# Recognition of an Emticicia UPF0102 protein by a helical minibinder

The surface covered by the binder on UPF0102 protein D0T08_13225, from Emticicia, comprised a helix face, neighboring strands and loops, and the aromatic end of the chain. Nonpolar side chains lay among charged groups and exposed backbone. A 68-residue minibinder met this surface with two helices.

Target sequence: MAQHNETGNKAEEIAADFLIKKGYTILTRNYVFGKGEIDIIAKKDNWLIFVEVRARTEVIYGFPEQTISKAKASLIMKTAENYVYQKDWRGKIRFDIIAIIVGKNFEIRHFEDVFF

Starting binder: QEITINEEEFLEIFEENHKLAQKLVKEIKKSGLSPEEVAKKIDEIYKFFFSFMREKFHIYLESKRAAQ

In silico complex, binder last:
């Protein structure tokens, strides 16, 4: 079922497939709590991973620098907190970024333990 | 010794340390190092910042549970 649509969710589908191929289990996509949302929540071993997916047209040389406002950080932490409590998760947690670089060909950059 | 962190304290720690990380990144970009070395040093700065904040988030979550 690899039908290519020009929807705004193409990058998230690419990221989810990428994670599955790396041995992650996708638990939830587009998890919403209040005004906060997390693009992908995945699990691997004893890690619960909250993933932000970014679509970019620029080449990324290293860690994606981004100004995260206090308000955005609060939304992300409360959304992740809600999920952790609902599942009574007691293991390790991690925030990741997956950048989908869109050009002639797409490239995938997975930055582990980098987002919050 | 038990340490607790509430939401306001967590966000303050986040903001202060993020500003420090951004300041360090600006200095590295002005350093004259190669793009590869700059990227490596930026990666190290953010790894430290996020690992530090991950530990603080863990403390926050445990603080919330203890208060319930």
């Amino acid at each position: 079922m690899a039908q290519h649509n020009e929807t705004g969710n193409k990058a998230e589908e690419i990221a989810a497939d990428f994670l599955i191929k790396k041995g992650y289990t996708i638990l939830t996509r587009n998890y919403v709590f209040g005004k906060g949302e997390i693009d992908i929540i995945a699990k691997k071993d004893n890690w619960l991973i909250f993933v932000e997916v970014r679509a970019r047209t620029e080449v990324i040389y290293g860690f994606p620098e981004q100004t995260i406002s206090k308000a955005k950080a609060s939304l992300i932490m409360k959304t992740a907190e809600n999920y952790v409590y609902q599942k009574d998760w007691r293991g390790k947690i991690r925030f990741d970024i997956i950048a989908i670089i869109v050009g002639k060909n797409f490239e995938i950059r997975h930055f582990e333990d980098v987002f919050f | 010794q038990e340490i607790t962190i509430n939401e306001e304290e967590f966000l303050e720690i986040f903001e202060e340390n993020h500003k420090l990380a951004q300041k360090l990144v600006k200095e590295i970009k002005k350093s004259g190092l190669s793009p590869e070395e700059v990227a490596k040093k930026i990666d190290e700065i953010y790894k430290f910042f996020f690992s530090f904040m991950r530990e603080k988030f863990h403390i926050y979550l445990e603080s919330k549970r203890a208060a319930q």

All structures and binding effects described here were computed, not measured. Each candidate was compared with its parent, the best design up to that point. Substitutions always refer to the binder.

## A39Q/Y46F/F50Y/K64R

A39Q/Y46F/F50Y/K64R, all in helix 2, was predicted to bind better and became the parent. Tyr50 kept the old phenylalanine's packing against target Phe63, Val114, Phe115 and Phe116, and added a hydrogen bond to the Pro64 backbone. Position 46 shifted from target Phe63 to Glu65, Arg64 preserved the salt bridge to target Glu81, and Gln39 remained marginal. The new hydrogen bond plausibly helped, but no substitution was isolated.

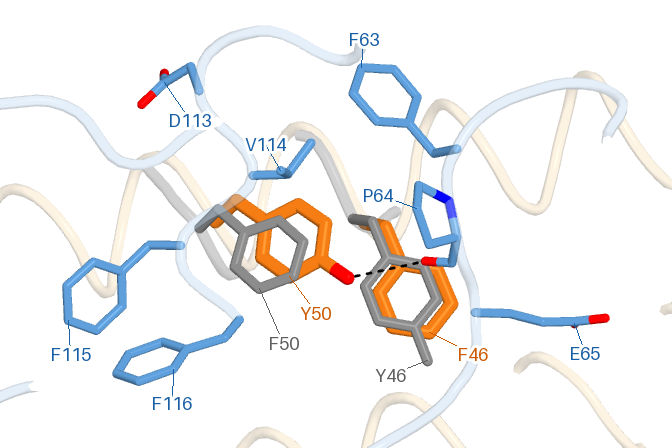
F50Y and Y46F near target Phe63, Pro64, Glu65 and Phe115, with old side chains gray, new ones orange and target residues blue. Only one of the repeated predictions is pictured each time, with dashes for its possible hydrogen bonds; a bond that most other predictions lack is treated as absent in the text.

## F14L/D43Y/L61N/R65L

The calculation disfavored F14L/D43Y/L61N/R65L. In helix 1, Phe14 had packed against target Ile68, Ala73 and Phe116, whereas the smaller leucine reached only Phe115. In helix 2, Tyr43 lost the hydrogen bond to the target's Phe63 backbone, Asn61 left Glu81 for Ile93, and Leu65 had no steady partner. Any of these losses could have contributed.

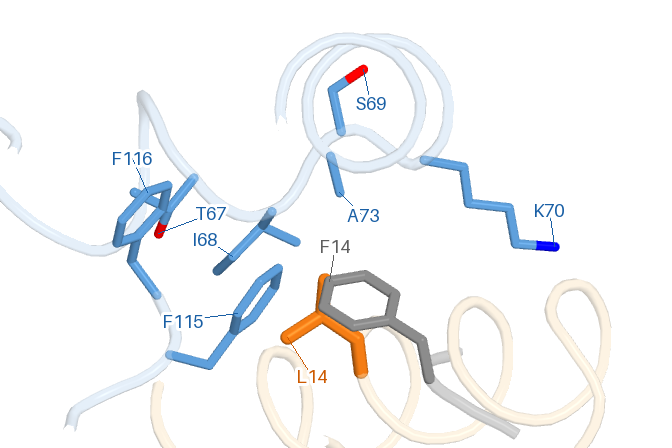
F14L with target Ile68, Ala73, Phe115 and Phe116.

## H18Q/K29R

H18Q/K29R left predicted binding about unchanged, and the parent was retained. Where histidine had only grazed the target, Gln18 packed on Thr67 and hydrogen-bonded to the Ile68 backbone. Arg29 bridged to target Glu65 as lysine had. Binder Leu11 lost its packing on target Lys70, possibly offsetting the new bond.

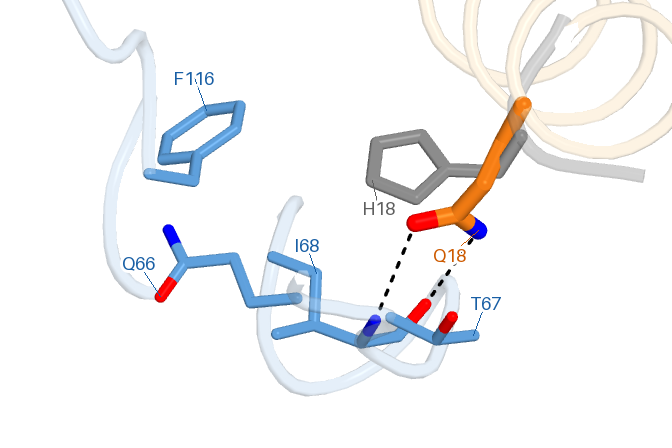
H18Q with target Gln66, Thr67, Ile68 and Phe116.

## E15N/R65V

E15N/R65V was computed to be unfavorable. Neutral, shorter Asn15 lost the glutamate's salt bridge and packing with target Lys70. Arg65 had packed on target Arg90, despite their like charges, and hydrogen-bonded to the Trp89 backbone; valine merely brushed Tyr85. Removing the possible repulsion apparently did not repay the lost contacts.

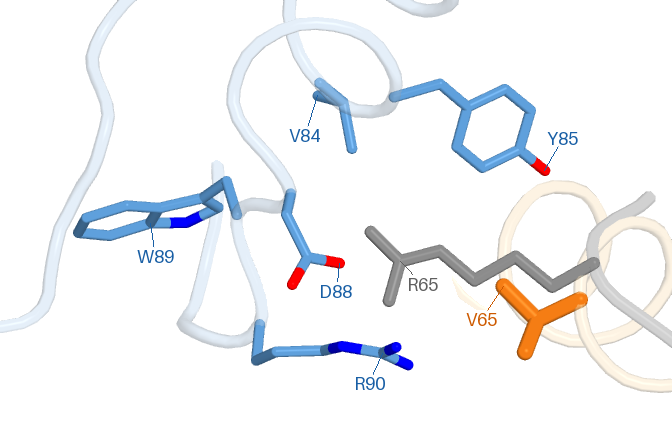
R65V with target Tyr85, Asp88, Trp89 and Arg90.

## E12D/H18Q/K29R/H58M

The calculation favored E12D/H18Q/K29R/H58M, which became the parent. Asp12 formed a salt bridge with target Lys70 where glutamate had no steady contact. Met58 packed on target Ile93, whereas histidine had only skimmed Gly91. Gln18 and Arg29 repeated their earlier contacts. Since that pair had been neutral alone, the gain probably depended on Asp12, Met58 or both.

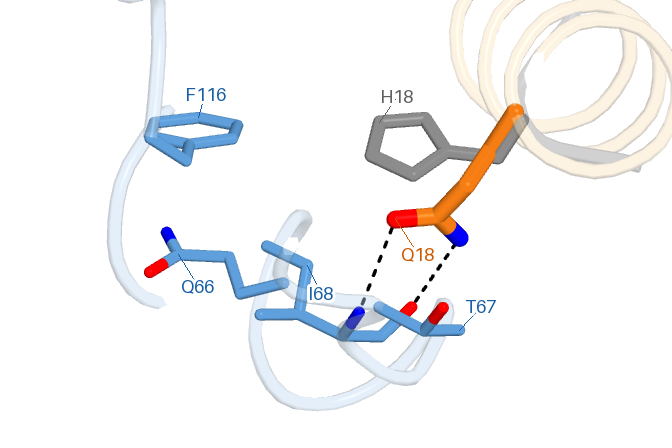
H18Q beside target Thr67 and Ile68.

## M58L/R64M

M58L/R64M made little difference to computed binding and was not adopted. Leu58 packed on target Ile93 as methionine had. Met64 gave up the salt bridge to target Glu81 and the packing on Tyr85, suggesting that these were dispensable, unless leucine compensated for them.

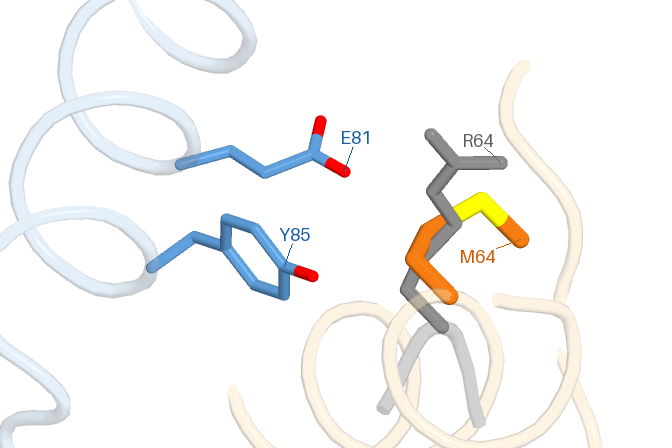
R64M with target Glu81 and Tyr85.

## E7Q/I42F/F46A/F57S

E7Q/I42F/F46A/F57S was predicted to bind far worse, and no bound arrangement could be modelled reliably. In the parent, Glu7 had engaged target Ser74 and Lys78, while Ile42 and Phe46 rested on target Glu65. Phe57 had covered a hydrophobic patch of target Met77, Ala80, Ile93, Phe95 and Phe115. Small, polar serine would leave that patch poorly filled, a plausible but unisolated cause.

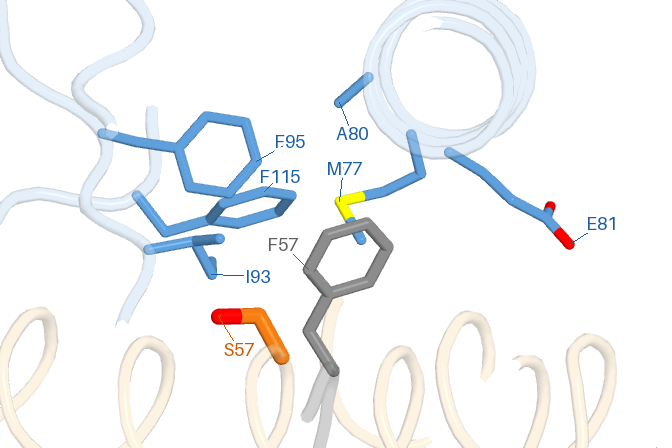
F57S with target Met77, Ala80, Ile93, Phe95 and Phe115.

## Q22K/D43W/F57M/Y60K

Q22K/D43W/F57M/Y60K was disfavored by the calculation. Lys22 and Trp43 lost hydrogen bonds to the target backbone at Glu65 and Phe63, respectively, although tryptophan added packing. Met57 covered most of the hydrophobic patch but missed target Ala80. Lys60 exchanged tyrosine's hydrogen bond to target Glu81 for a salt bridge and no longer packed on Met77. The new contacts seemingly fell short of the old.

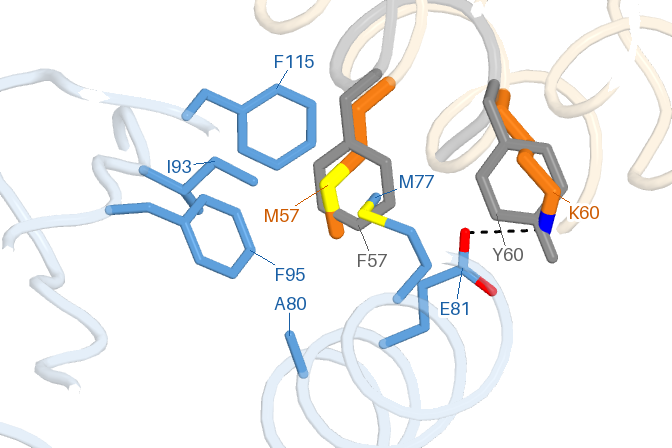
F57M and Y60K with target Met77, Ala80, Glu81 and Ile93.

## L11Y/D43N/Y60F/R64Q

Predicted binding was worse for L11Y/D43N/Y60F/R64Q. Leu11 had fitted against target Ala73, Ser74 and Met77; bulkier tyrosine retained only Met77, and nearby binder Glu7 lost its hydrogen bond to Ser74. Asn43 lacked the bond to the target's Phe63 backbone. Phe60 and Gln64 both gave up polar interactions with target Glu81, so the cost may have been spread across both helices.

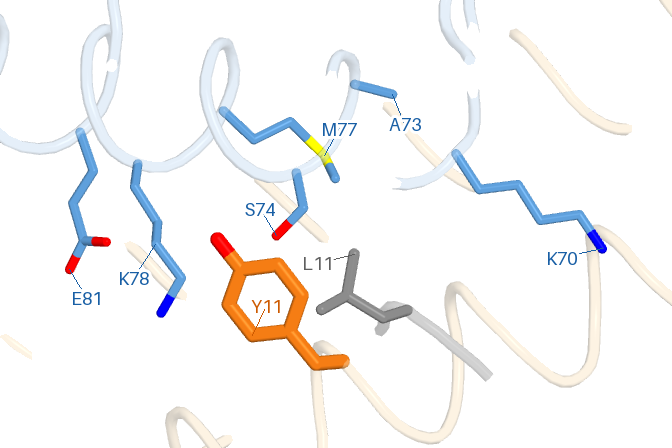
L11Y with target Ala73, Ser74 and Met77.

## E7I/M53K

E7I/M53K was computed to be strongly unfavorable. Ile7 packed along the target helix but could not reproduce the glutamate's hydrogen bond to Ser74 or salt bridge to Lys78. Lys53 still touched target Phe115, but put a charge where nonpolar methionine had been. Binder Gln18 and Gln22 also lost their bonds to the target backbone. Either substitution could have unsettled the interface.

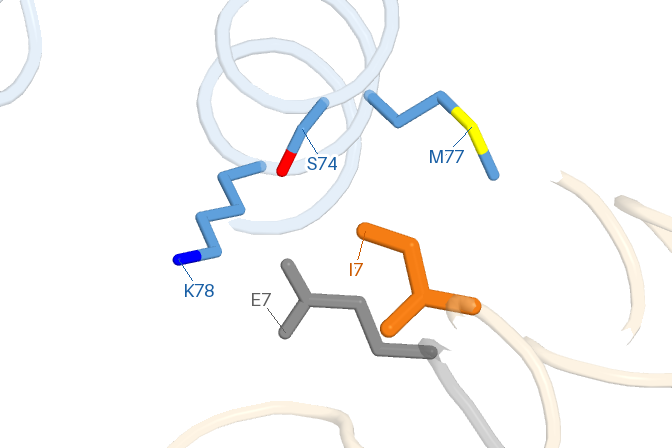
E7I with target Ser74, Met77 and Lys78.

## L11A/F14L/M58S/R65K

The calculation strongly disfavored L11A/F14L/M58S/R65K. The smaller residues at 11, 14 and 58 scarcely reached the target, giving up packing on Ala73, Met77, Ile68 and Ile93. Lys65 stayed near target Arg90 but lacked arginine's salt bridge to Asp88 and hydrogen bond to the Trp89 backbone. It thus appeared to keep the repulsion without those compensating bonds.

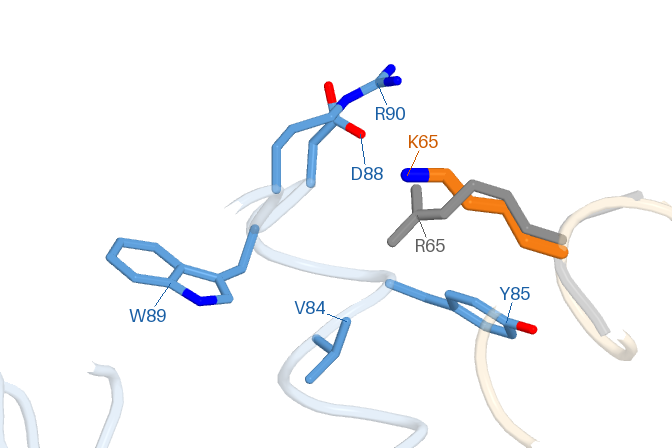
R65K with target Tyr85, Asp88, Trp89 and Arg90.

## Q22H/V25A

Q22H/V25A, in helix 1, was computed to be favorable and became the parent. Gln22 had hydrogen-bonded to the target's Glu65 backbone; His22 instead packed on Glu65 and bonded to Thr67 and the Gln66 backbone. Ala25 surrendered only a glancing contact with Glu65. Binder Tyr50 also gained a bond to the Gln66 backbone. A closer fit to this loop was the likely explanation, though the substitutions were not separated.

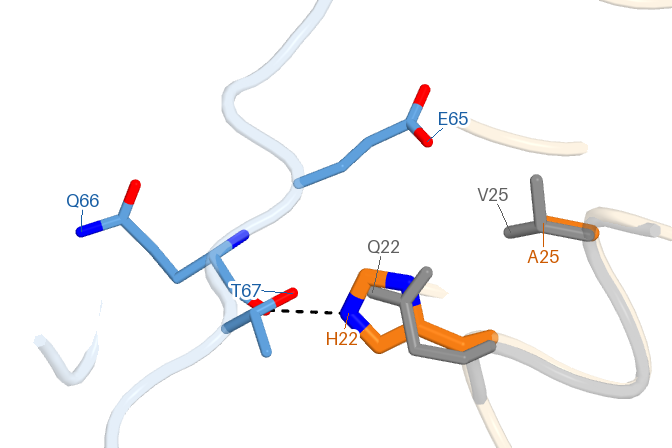
Q22H and V25A with target Glu65, Gln66 and Thr67.

## E8Q/I42V/D43N/R54S

E8Q/I42V/D43N/R54S was predicted to bind worse. Arg54 had packed on target Trp47, Arg94 and Asp113 and formed a salt bridge with Asp113; serine offered only a hydrogen bond to that aspartate. Val42 and Asn43 kept their predecessors' contacts with target Glu65 and Phe63, and Gln8 just grazed Lys70. The contacts therefore pointed to position 54, without proving it responsible.

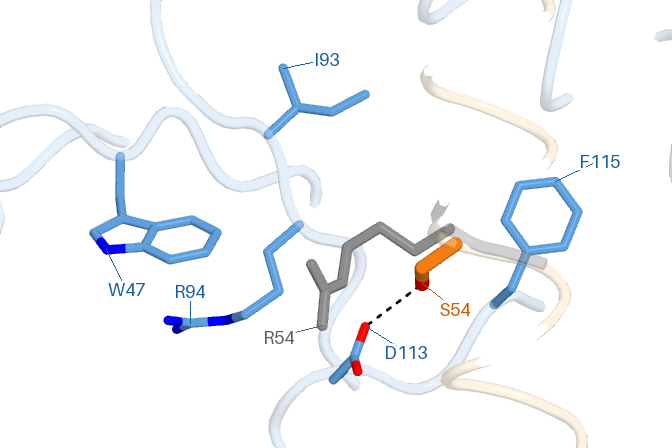
R54S with target Trp47, Arg94 and Asp113.

## T4H/E8Q/F10Y/I42V

The calculation rated T4H/E8Q/F10Y/I42V about level with the parent, which was kept. Loop position 4 had no steady contact before or after. Tyr10 retained packing on target Met77 but lost Phe115. Gln8 and Val42 behaved as before, and their tolerance here suggested that R54S, D43N or both had caused the preceding decline.

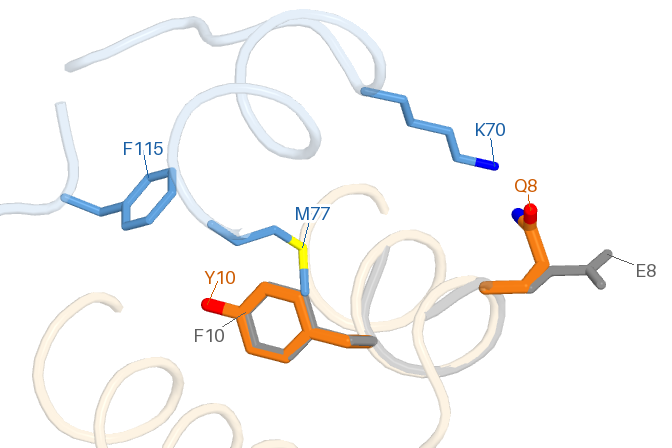
F10Y and E8Q with target Lys70, Met77 and Phe115.

## F10R/Y60K

F10R/Y60K was computed to be highly unfavorable, yielding no trustworthy model of the complex. Phe10 had packed on target Met77 and Phe115, and Tyr60 on Met77 and Glu81, so both rings beside Met77 gave way to charges. Lys60 had allowed a bound model in an earlier candidate, which cast suspicion on Arg10 or on the combination.

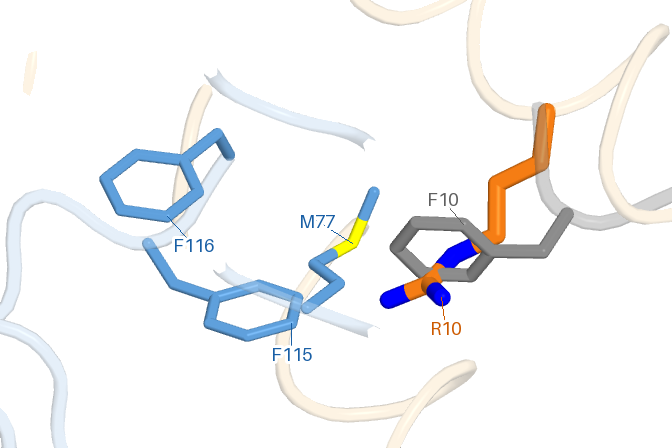
F10R with target Met77, Phe115 and Phe116.

## R29E/M53F

R29E/M53F was predicted to bind much worse. Reversing the charge at 29 removed the salt bridge to target Glu65 and may have introduced repulsion. Binder His22 also lost its packing on Glu65 and its bond to the Gln66 backbone. Phe53 packed on target Phe115 as methionine had, so its contacts did not explain the decline.

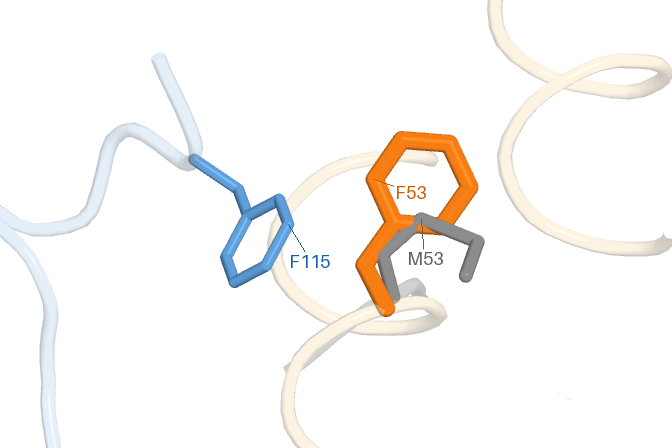
M53F with target Phe115.

## The final design

The best design was the Q22H/V25A candidate, which also carried A39Q/Y46F/F50Y/K64R and E12D/H18Q/K29R/H58M. It was predicted to bind far better than the starting binder, with a confidently modelled interface.

Final binder: QEITINEEEFLDIFEENQKLAHKLAKEIRKSGLSPEEVQKKIDEIFKFFYSFMREKFMIYLESRRAAQ

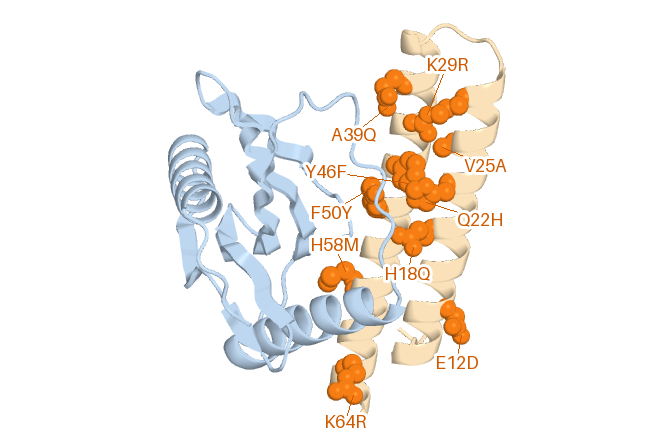
The final complex, with the target pale blue, the binder pale orange and side chains that differ from the start as orange spheres.

## What the target wanted from a binder

With the caveat that substitutions were tried in groups, the predictions favored a well-filled hydrophobic center. Binder Phe10, Leu11, Phe14, Met53, Phe57 and Tyr60 covered the region around target Ala73, Met77 and Phe115, while methionine or leucine at 58 met Ile93.

Around this center they favored complementary charges: binder Glu7 opposite target Lys78, Asp12 and Glu15 opposite Lys70, lysine or arginine at 29 opposite Glu65, and Arg54 opposite Asp113. They also favored side chains able to hydrogen-bond to exposed target backbone, with binder His22, Asp43 and Tyr50 along the Phe63 to Thr67 loop and Arg65 at Trp89.

Binder positions 4, 8 and 64 appeared more forgiving, as did valine at 42. The calculations argued against shrinking the central hydrophobic residues, enlarging Leu11, placing charge at 10 or 53, reversing it at 29, and replacing Glu7, Asp43 or Arg65.